Researcher: The target is a tyrosine-specific protein phosphatase domain-containing protein from Mycobacterium simiae, and the binder is an 83-residue helical minibinder.

Target sequence: MVALITRIVKADNSFSYDPELLTPVQHPHDDGVWLGDISALGRVPSGVDVVLTLCRVNDDDLPRGIEQIDIRLIDDIDPDADPNLDFVLTDTVRLIEQLRTEGRTVLLRCVACQSRTPTVAALYGARKQNISGLLALQNITSVLPGAWPNSDFRKAIKRLAP

Starting binder: GRTPEERVTRFANQLLAWIAARLERPGGRMTPSVAITATEGLALVVRIAREEGAEYLLDRLVARSRLARYPAALEIYRELRRQ

Predicted complex (target, then binder):
Amino acid sequence: MVALITRIVKADNSFSYDPELLTPVQHPHDDGVWLGDISALGRVPSGVDVVLTLCRVNDDDLPRGIEQIDIRLIDDIDPDADPNLDFVLTDTVRLIEQLRTEGRTVLLRCVACQSRTPTVAALYGARKQNISGLLALQNITSVLPGAWPNSDFRKAIKRLAP
Amino acid sequence: GRTPEERVTRFANQLLAWIAARLERPGGRMTPSVAITATEGLALVVRIAREEGAEYLLDRLVARSRLARYPAALEIYRELRRQ
Repeated sequence: MVALITRIVKADNSFSYDPELLTPVQHPHDDGVWLGDISALGRVPSGVDVVLTLCRVNDDDLPRGIEQIDIRLIDDIDPDADPNLDFVLTDTVRLIEQLRTEGRTVLLRCVACQSRTPTVAALYGARKQNISGLLALQNITSVLPGAWPNSDFRKAIKRLAP
Repeated sequence: GRTPEERVTRFANQLLAWIAARLERPGGRMTPSVAITATEGLALVVRIAREEGAEYLLDRLVARSRLARYPAALEIYRELRRQ
């Protein structure tokens, strides 16, 4: 059933098919980082001034004064270029760190907030708290019970934050 | 599958575009964070191209990319090529 939900995000079929869309939640280790799914733009938390989108989505309208950073290159990374995954994940975390240092409040989102968003959130939390990536992922799951990164992302978490 | 040249071209174009996008963000400058991005990303591009025997393609790929608009990034690229 989860796989069918992700297919509904196509432009013409809209997200009205998924009646239990996620309300954005704060990162357990940084209240200036919000975590959300594809529907998060209808529920942008107060104070968010940057949205980082980690997946391919149709065009979205943002409230005025909110920057959208398109990280869709993560979705377009050729699987045959596996070395790119670690660089892209690490650099996405670095970008979040830069934005937070600038005093920005960030909404991090992907389609279902199940795999990519929890992976990046775990890697960010691991660096911020100086803890292992898997422990950080446990902390993410406490606020996102549906967090279930795929096998490649779980391996990357172990590799990048041992 | 793809030849080494095709793999390197695809891989390098993706990373060069990623680095350029970081530079093109509002404010558009080589901050310390972006400099790390450029250094690590270009080092990865150079390393993979060397491993695949396709390093000879990189000057053309960089020159054709949006990254060529940023002299500071080109400087990082040239330094990494000398190593």

Where does the binder sit?

Modeller: Its first two helices lie against the target helix running through Phe87, Asp91, Arg94 and Gln98, reaching a neighbouring strand and the loop around Asn84. All structures and outcomes here are computational predictions, untested by experiment.

Researcher: What happens on changing the binder's arginine 22 to glutamine?

Modeller: The predicted effect is strongly negative. Arg22 forms a salt bridge with target Asp91, lies against Leu95 and hydrogen-bonds to Gln98. Shorter, neutral glutamine probably cannot do all that, and the variant has no reliable placement.

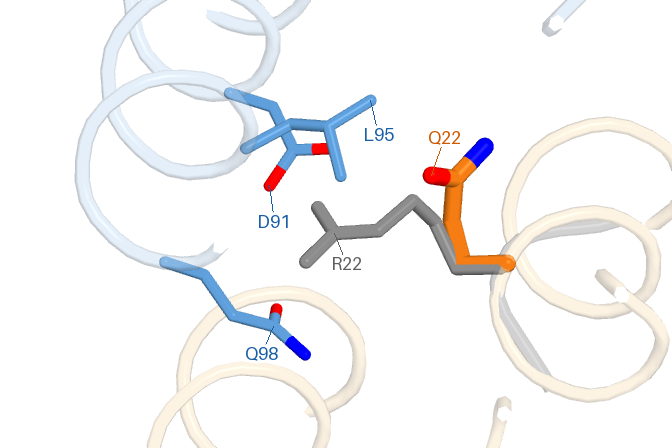
Arginine 22 to glutamine, overlaid on the parent's pose near Asp91, Leu95 and Gln98, with the old side chain gray, the new orange and target residues blue. Each close-up shows one of several predicted models, with close polar atoms joined by dashes; a bond that most other predictions lack is treated as absent in the text.

Researcher: What about glutamine 14 to histidine, proline 26 to glutamate, isoleucine 36 to leucine and tyrosine 56 to arginine together?

Modeller: The modelled interaction gets stronger, making this the parent. His14 hydrogen-bonds to target Asn84, which glutamine only grazed. Position 26 trades packing on target Glu67 for a hydrogen bond to Gln98. Leu36 rests on target Arg94 as isoleucine did, and position 56 makes no lasting contact either way. Binder Phe11 also gains a backbone hydrogen bond to Asn84, while Ser33 and Leu44 lose some packing. No single change can take the credit.

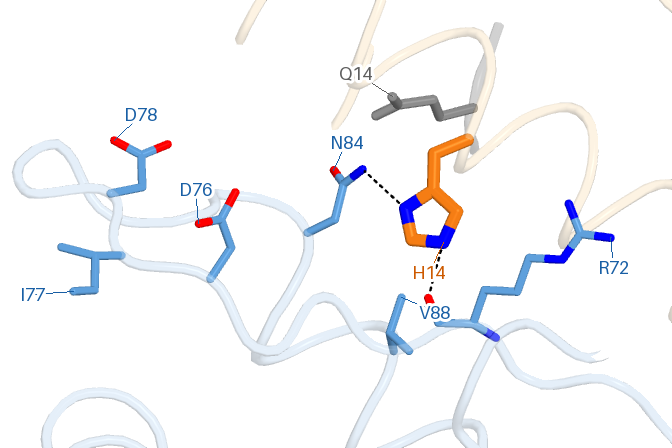
Glutamine 14 to histidine, with target residues including Asp78, Asn84 and Val88.

Researcher: And glycine 41 to alanine?

Modeller: The modelled interaction gets much weaker, with no dependable pose. Gly41 only brushes target Phe87, so even an added methyl group may crowd that ring.

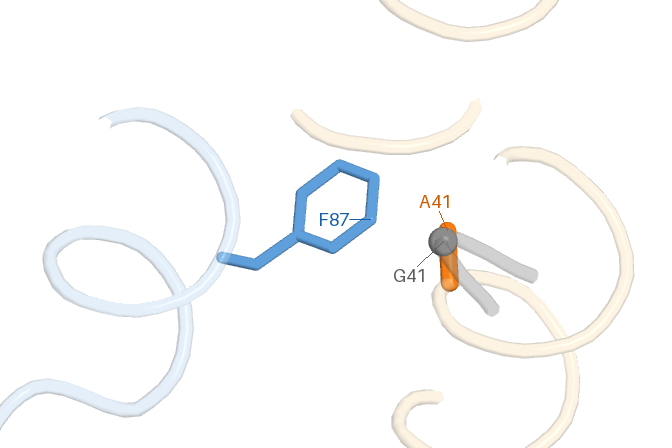
Glycine 41 to alanine, beside target Phe87.

Researcher: How does threonine 31 to isoleucine fare?

Modeller: The predicted effect is positive, and the change is kept. This loop position goes from no persistent contact to grazing target Gln98, which hardly explains the gain.

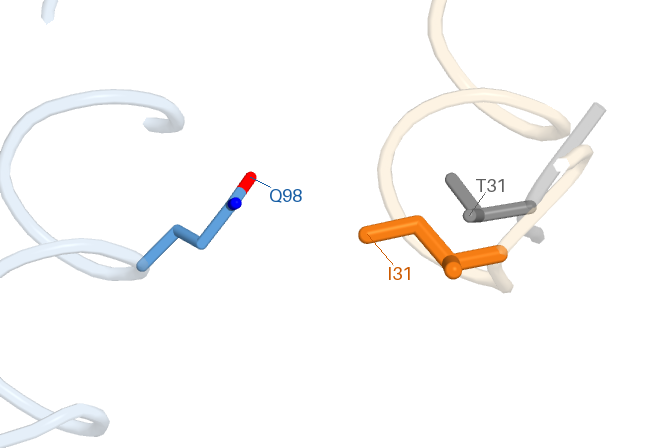
Threonine 31 to isoleucine, near target Gln98.

Researcher: What does alanine 72 to glutamate do?

Modeller: It makes the modelled interaction weaker. Neither residue, on the binder's fourth helix, holds a target contact. Binder Phe11 loses its packing on target Asn84, but the connection is unclear.

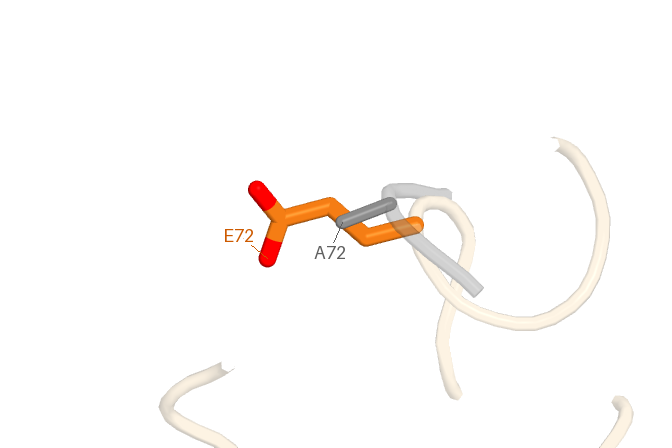
Alanine 72 to glutamate, with no target residue close enough to draw.

Researcher: And alanine 21 to arginine?

Modeller: Here the predicted effect is negative. Alanine, on the first helix, has no stable contact, and arginine just skims target Asp70 without forming a salt bridge. The contacts leave the decline unexplained.

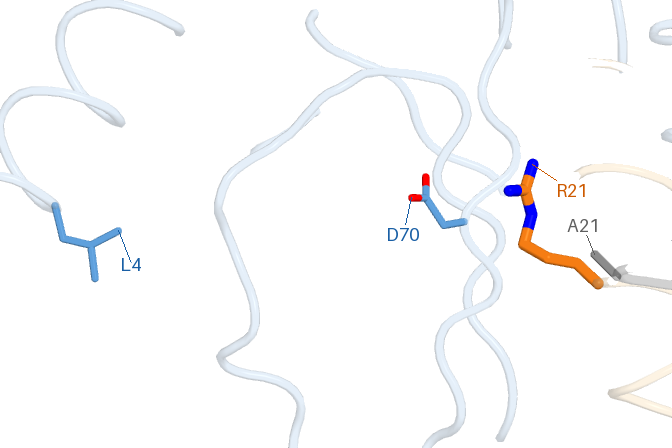
Alanine 21 to arginine, near target Leu4 and Asp70.

Researcher: What about glutamate 40 to methionine?

Modeller: The modelled interaction weakens. Methionine keeps glutamate's packing on target Phe87 but loses the salt bridge to Arg94. Binder Thr37 picks up a hydrogen bond to Arg94, apparently too little to replace the charge pair.

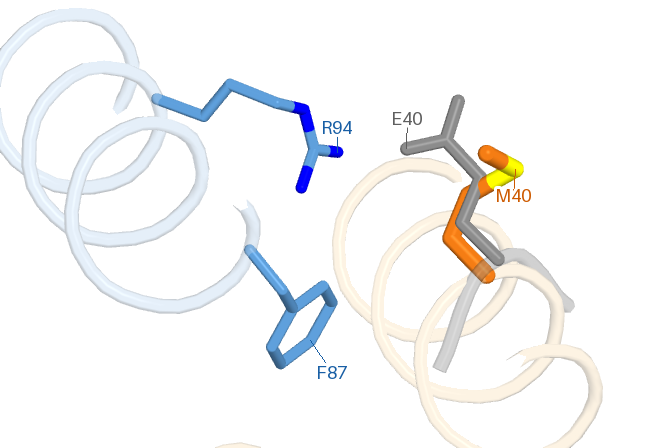
Glutamate 40 to methionine, with target Phe87 and Arg94.

Researcher: How does threonine 37 to asparagine compare?

Modeller: Its predicted effect is negative, and large. Both residues hydrogen-bond to target Asp91 and pack against it, so the contacts give no explanation. Threonine's compact, branched shape may simply fit better.

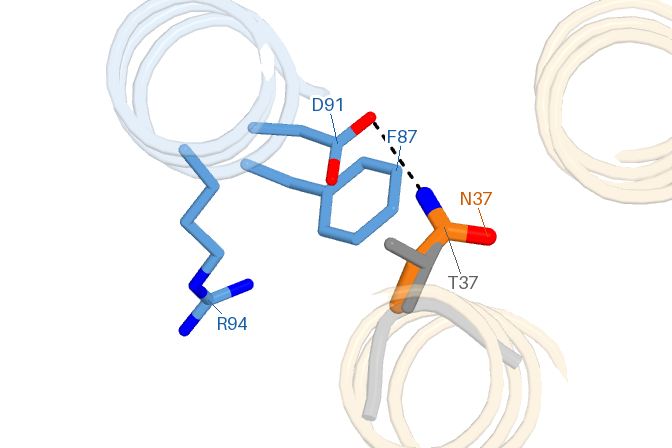
Threonine 37 to asparagine, with target Phe87, Asp91 and Arg94.

Researcher: And phenylalanine 11 to tyrosine?

Modeller: The modelled interaction is essentially unchanged, so the parent stays. Either ring lies against target Asp82, Pro83 and Asn84, with the same backbone hydrogen bond to Asn84. The hydroxyl finds no new partner.

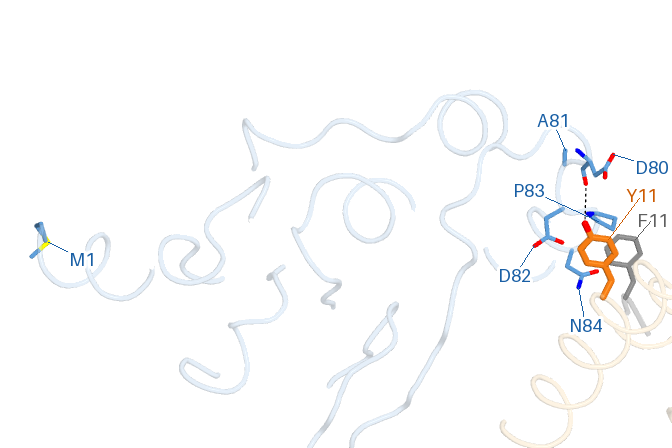
Phenylalanine 11 to tyrosine, beside target Asp82, Pro83 and Asn84.

Researcher: What if we revert histidine 14 to glutamine?

Modeller: The predicted effect is neutral, and histidine is retained. Glutamine now hydrogen-bonds to target Asn84 too, suggesting that histidine was not essential to the earlier combined gain.

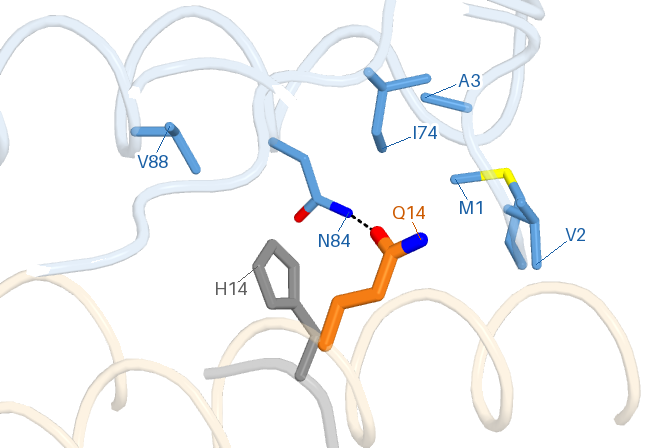
Histidine 14 to glutamine, with target residues including Asn84 and Val88.

Researcher: What does phenylalanine 11 to arginine do?

Modeller: The modelled interaction gets stronger, and this variant becomes the parent. The ring's packing goes, but arginine keeps the backbone hydrogen bond to target Asn84 and adds a side-chain bond to it. Binder Arg10 gains a hydrogen bond to the backbone of target Asp80, and both Arg10 and His14 settle against Pro83, which binder Ile48 leaves. A flexible donor seems to suit this polar loop better than either ring.

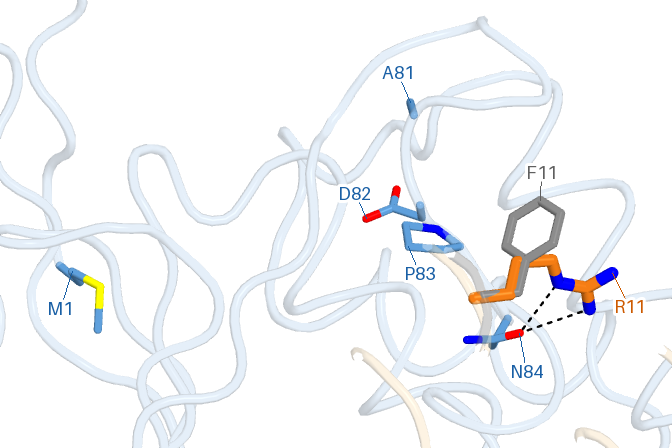
Phenylalanine 11 to arginine, beside target Asp82, Pro83 and Asn84.

Researcher: And glutamate 40 to proline?

Modeller: The predicted effect is sharply negative, and the binder's placement becomes uncertain. Like methionine, proline cannot form the salt bridge to target Arg94. Lacking a backbone amide hydrogen, it probably also distorts the second helix.

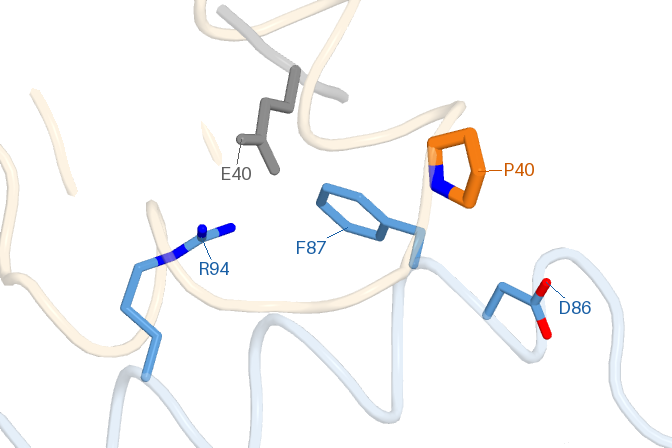
Glutamate 40 to proline, overlaid on the parent's pose near target Asp86, Phe87 and Arg94.

Researcher: How about arginine 10 to leucine?

Modeller: The modelled interaction becomes far weaker. Arginine's bond to the target Asp80 backbone and its packing on Pro83 vanish, and leucine makes no lasting contact. Binder Arg11 loses its side-chain bond to Asn84, and His14 leaves Pro83, although Leu44 now reaches it. Arg10 appears to help its neighbours hold this loop.

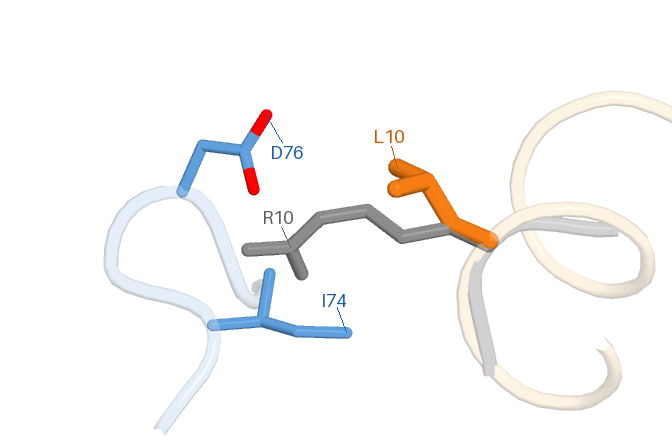
Arginine 10 to leucine, with the parent overlaid on the variant's pose near target Ile74 and Asp76.

Researcher: What about combining leucine 15 to isoleucine, glutamate 40 to aspartate, glycine 41 to asparagine and leucine 44 to isoleucine?

Modeller: The predicted effect is heavily negative, with no trustworthy pose. In the parent, Leu15, Gly41 and Leu44 border target Phe87, while Glu40 pairs with Arg94. Altered branching could spoil the packing, and aspartate may fall short. Asparagine is suspect because even alanine was unfavorable at 41, but the causes cannot be separated.

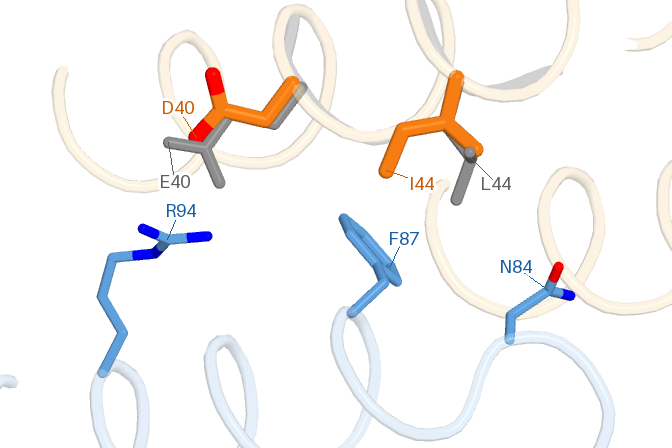
Glutamate 40 to aspartate and leucine 44 to isoleucine, overlaid on the parent's pose near target Asn84, Phe87 and Arg94.

Researcher: And leucine 36 to glutamate?

Modeller: The modelled interaction stays about level, so leucine remains. Glutamate preserves the packing on target Arg94 and adds a salt bridge. Binder Thr37 also bonds to Arg94, and Ser33 regains packing on Gln98. With binder Glu40 already pairing with Arg94, another acid may add little.

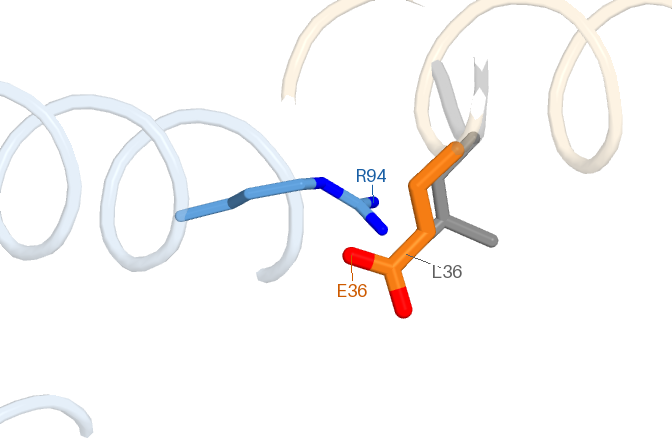
Leucine 36 to glutamate, beside target Arg94.

Researcher: What happens with tryptophan 18 to asparagine, arginine 22 to tyrosine, isoleucine 31 to asparagine and threonine 37 to methionine?

Modeller: The modelled interaction gets very much weaker, and no convincing pose emerges. In the parent, Trp18 covers target Ile71, Phe87 and Val88, Ile31 grazes Gln98, and Trp18, Arg22 and Thr37 all bond to Asp91. Replacing those partners of Asp91 and removing the large ring plausibly dismantles the centre of the interface, though no change is isolated.

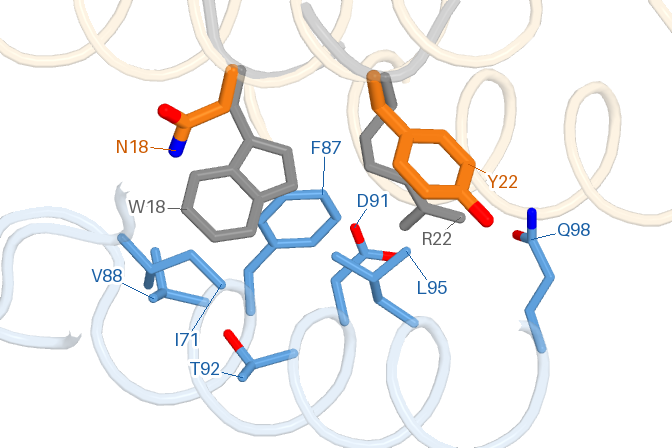
Tryptophan 18 to asparagine and arginine 22 to tyrosine, overlaid on the parent's pose near target Ile71, Phe87, Asp91 and Gln98.

Researcher: Which design comes out best overall?

Modeller: The one carrying Arg11, His14, Glu26, Ile31, Leu36 and Arg56. Its modelled interaction is much stronger than the starting binder's, and its interface is confidently predicted.

Final binder: GRTPEERVTRRANHLLAWIAARLEREGGRMIPSVALTATEGLALVVRIAREEGAERLLDRLVARSRLARYPAALEIYRELRRQ

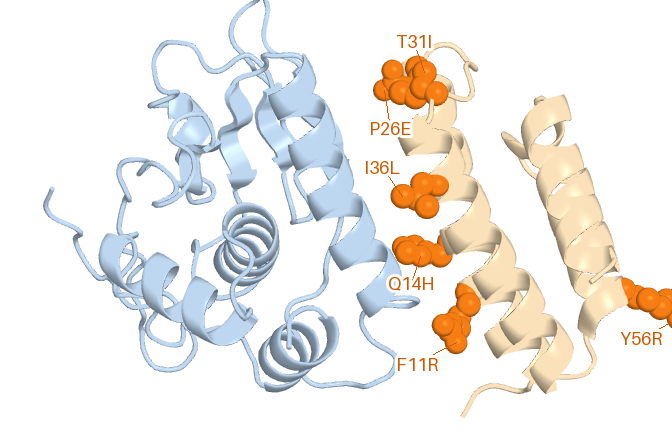
The final complex, with the target pale blue, the binder pale orange and side chains that differ from the start as orange spheres.

Researcher: So what does this target want from a binder?

Modeller: The predictions favor surrounding target Asp91 with binder Arg22, Thr37 and Trp18. Target Phe87 is covered by that tryptophan and binder Leu15 and Leu44, although those were never varied singly, and it seems to need the room glycine leaves at 41. Target Arg94 favors glutamate at binder position 40. The loop from target Asp80 to Asn84 favors arginines at binder positions 10 and 11, with histidine or glutamine at 14. At the edge, isoleucine is preferred to threonine at 31, while 36 accepts leucine or glutamate.

The predictions argue against removing the charges at binder positions 10, 22 and 40, enlarging Gly41, replacing Thr37 with asparagine, or putting proline in the second helix. They also disfavor arginine at 21 and glutamate at 72, so even positions without steady target contacts need care.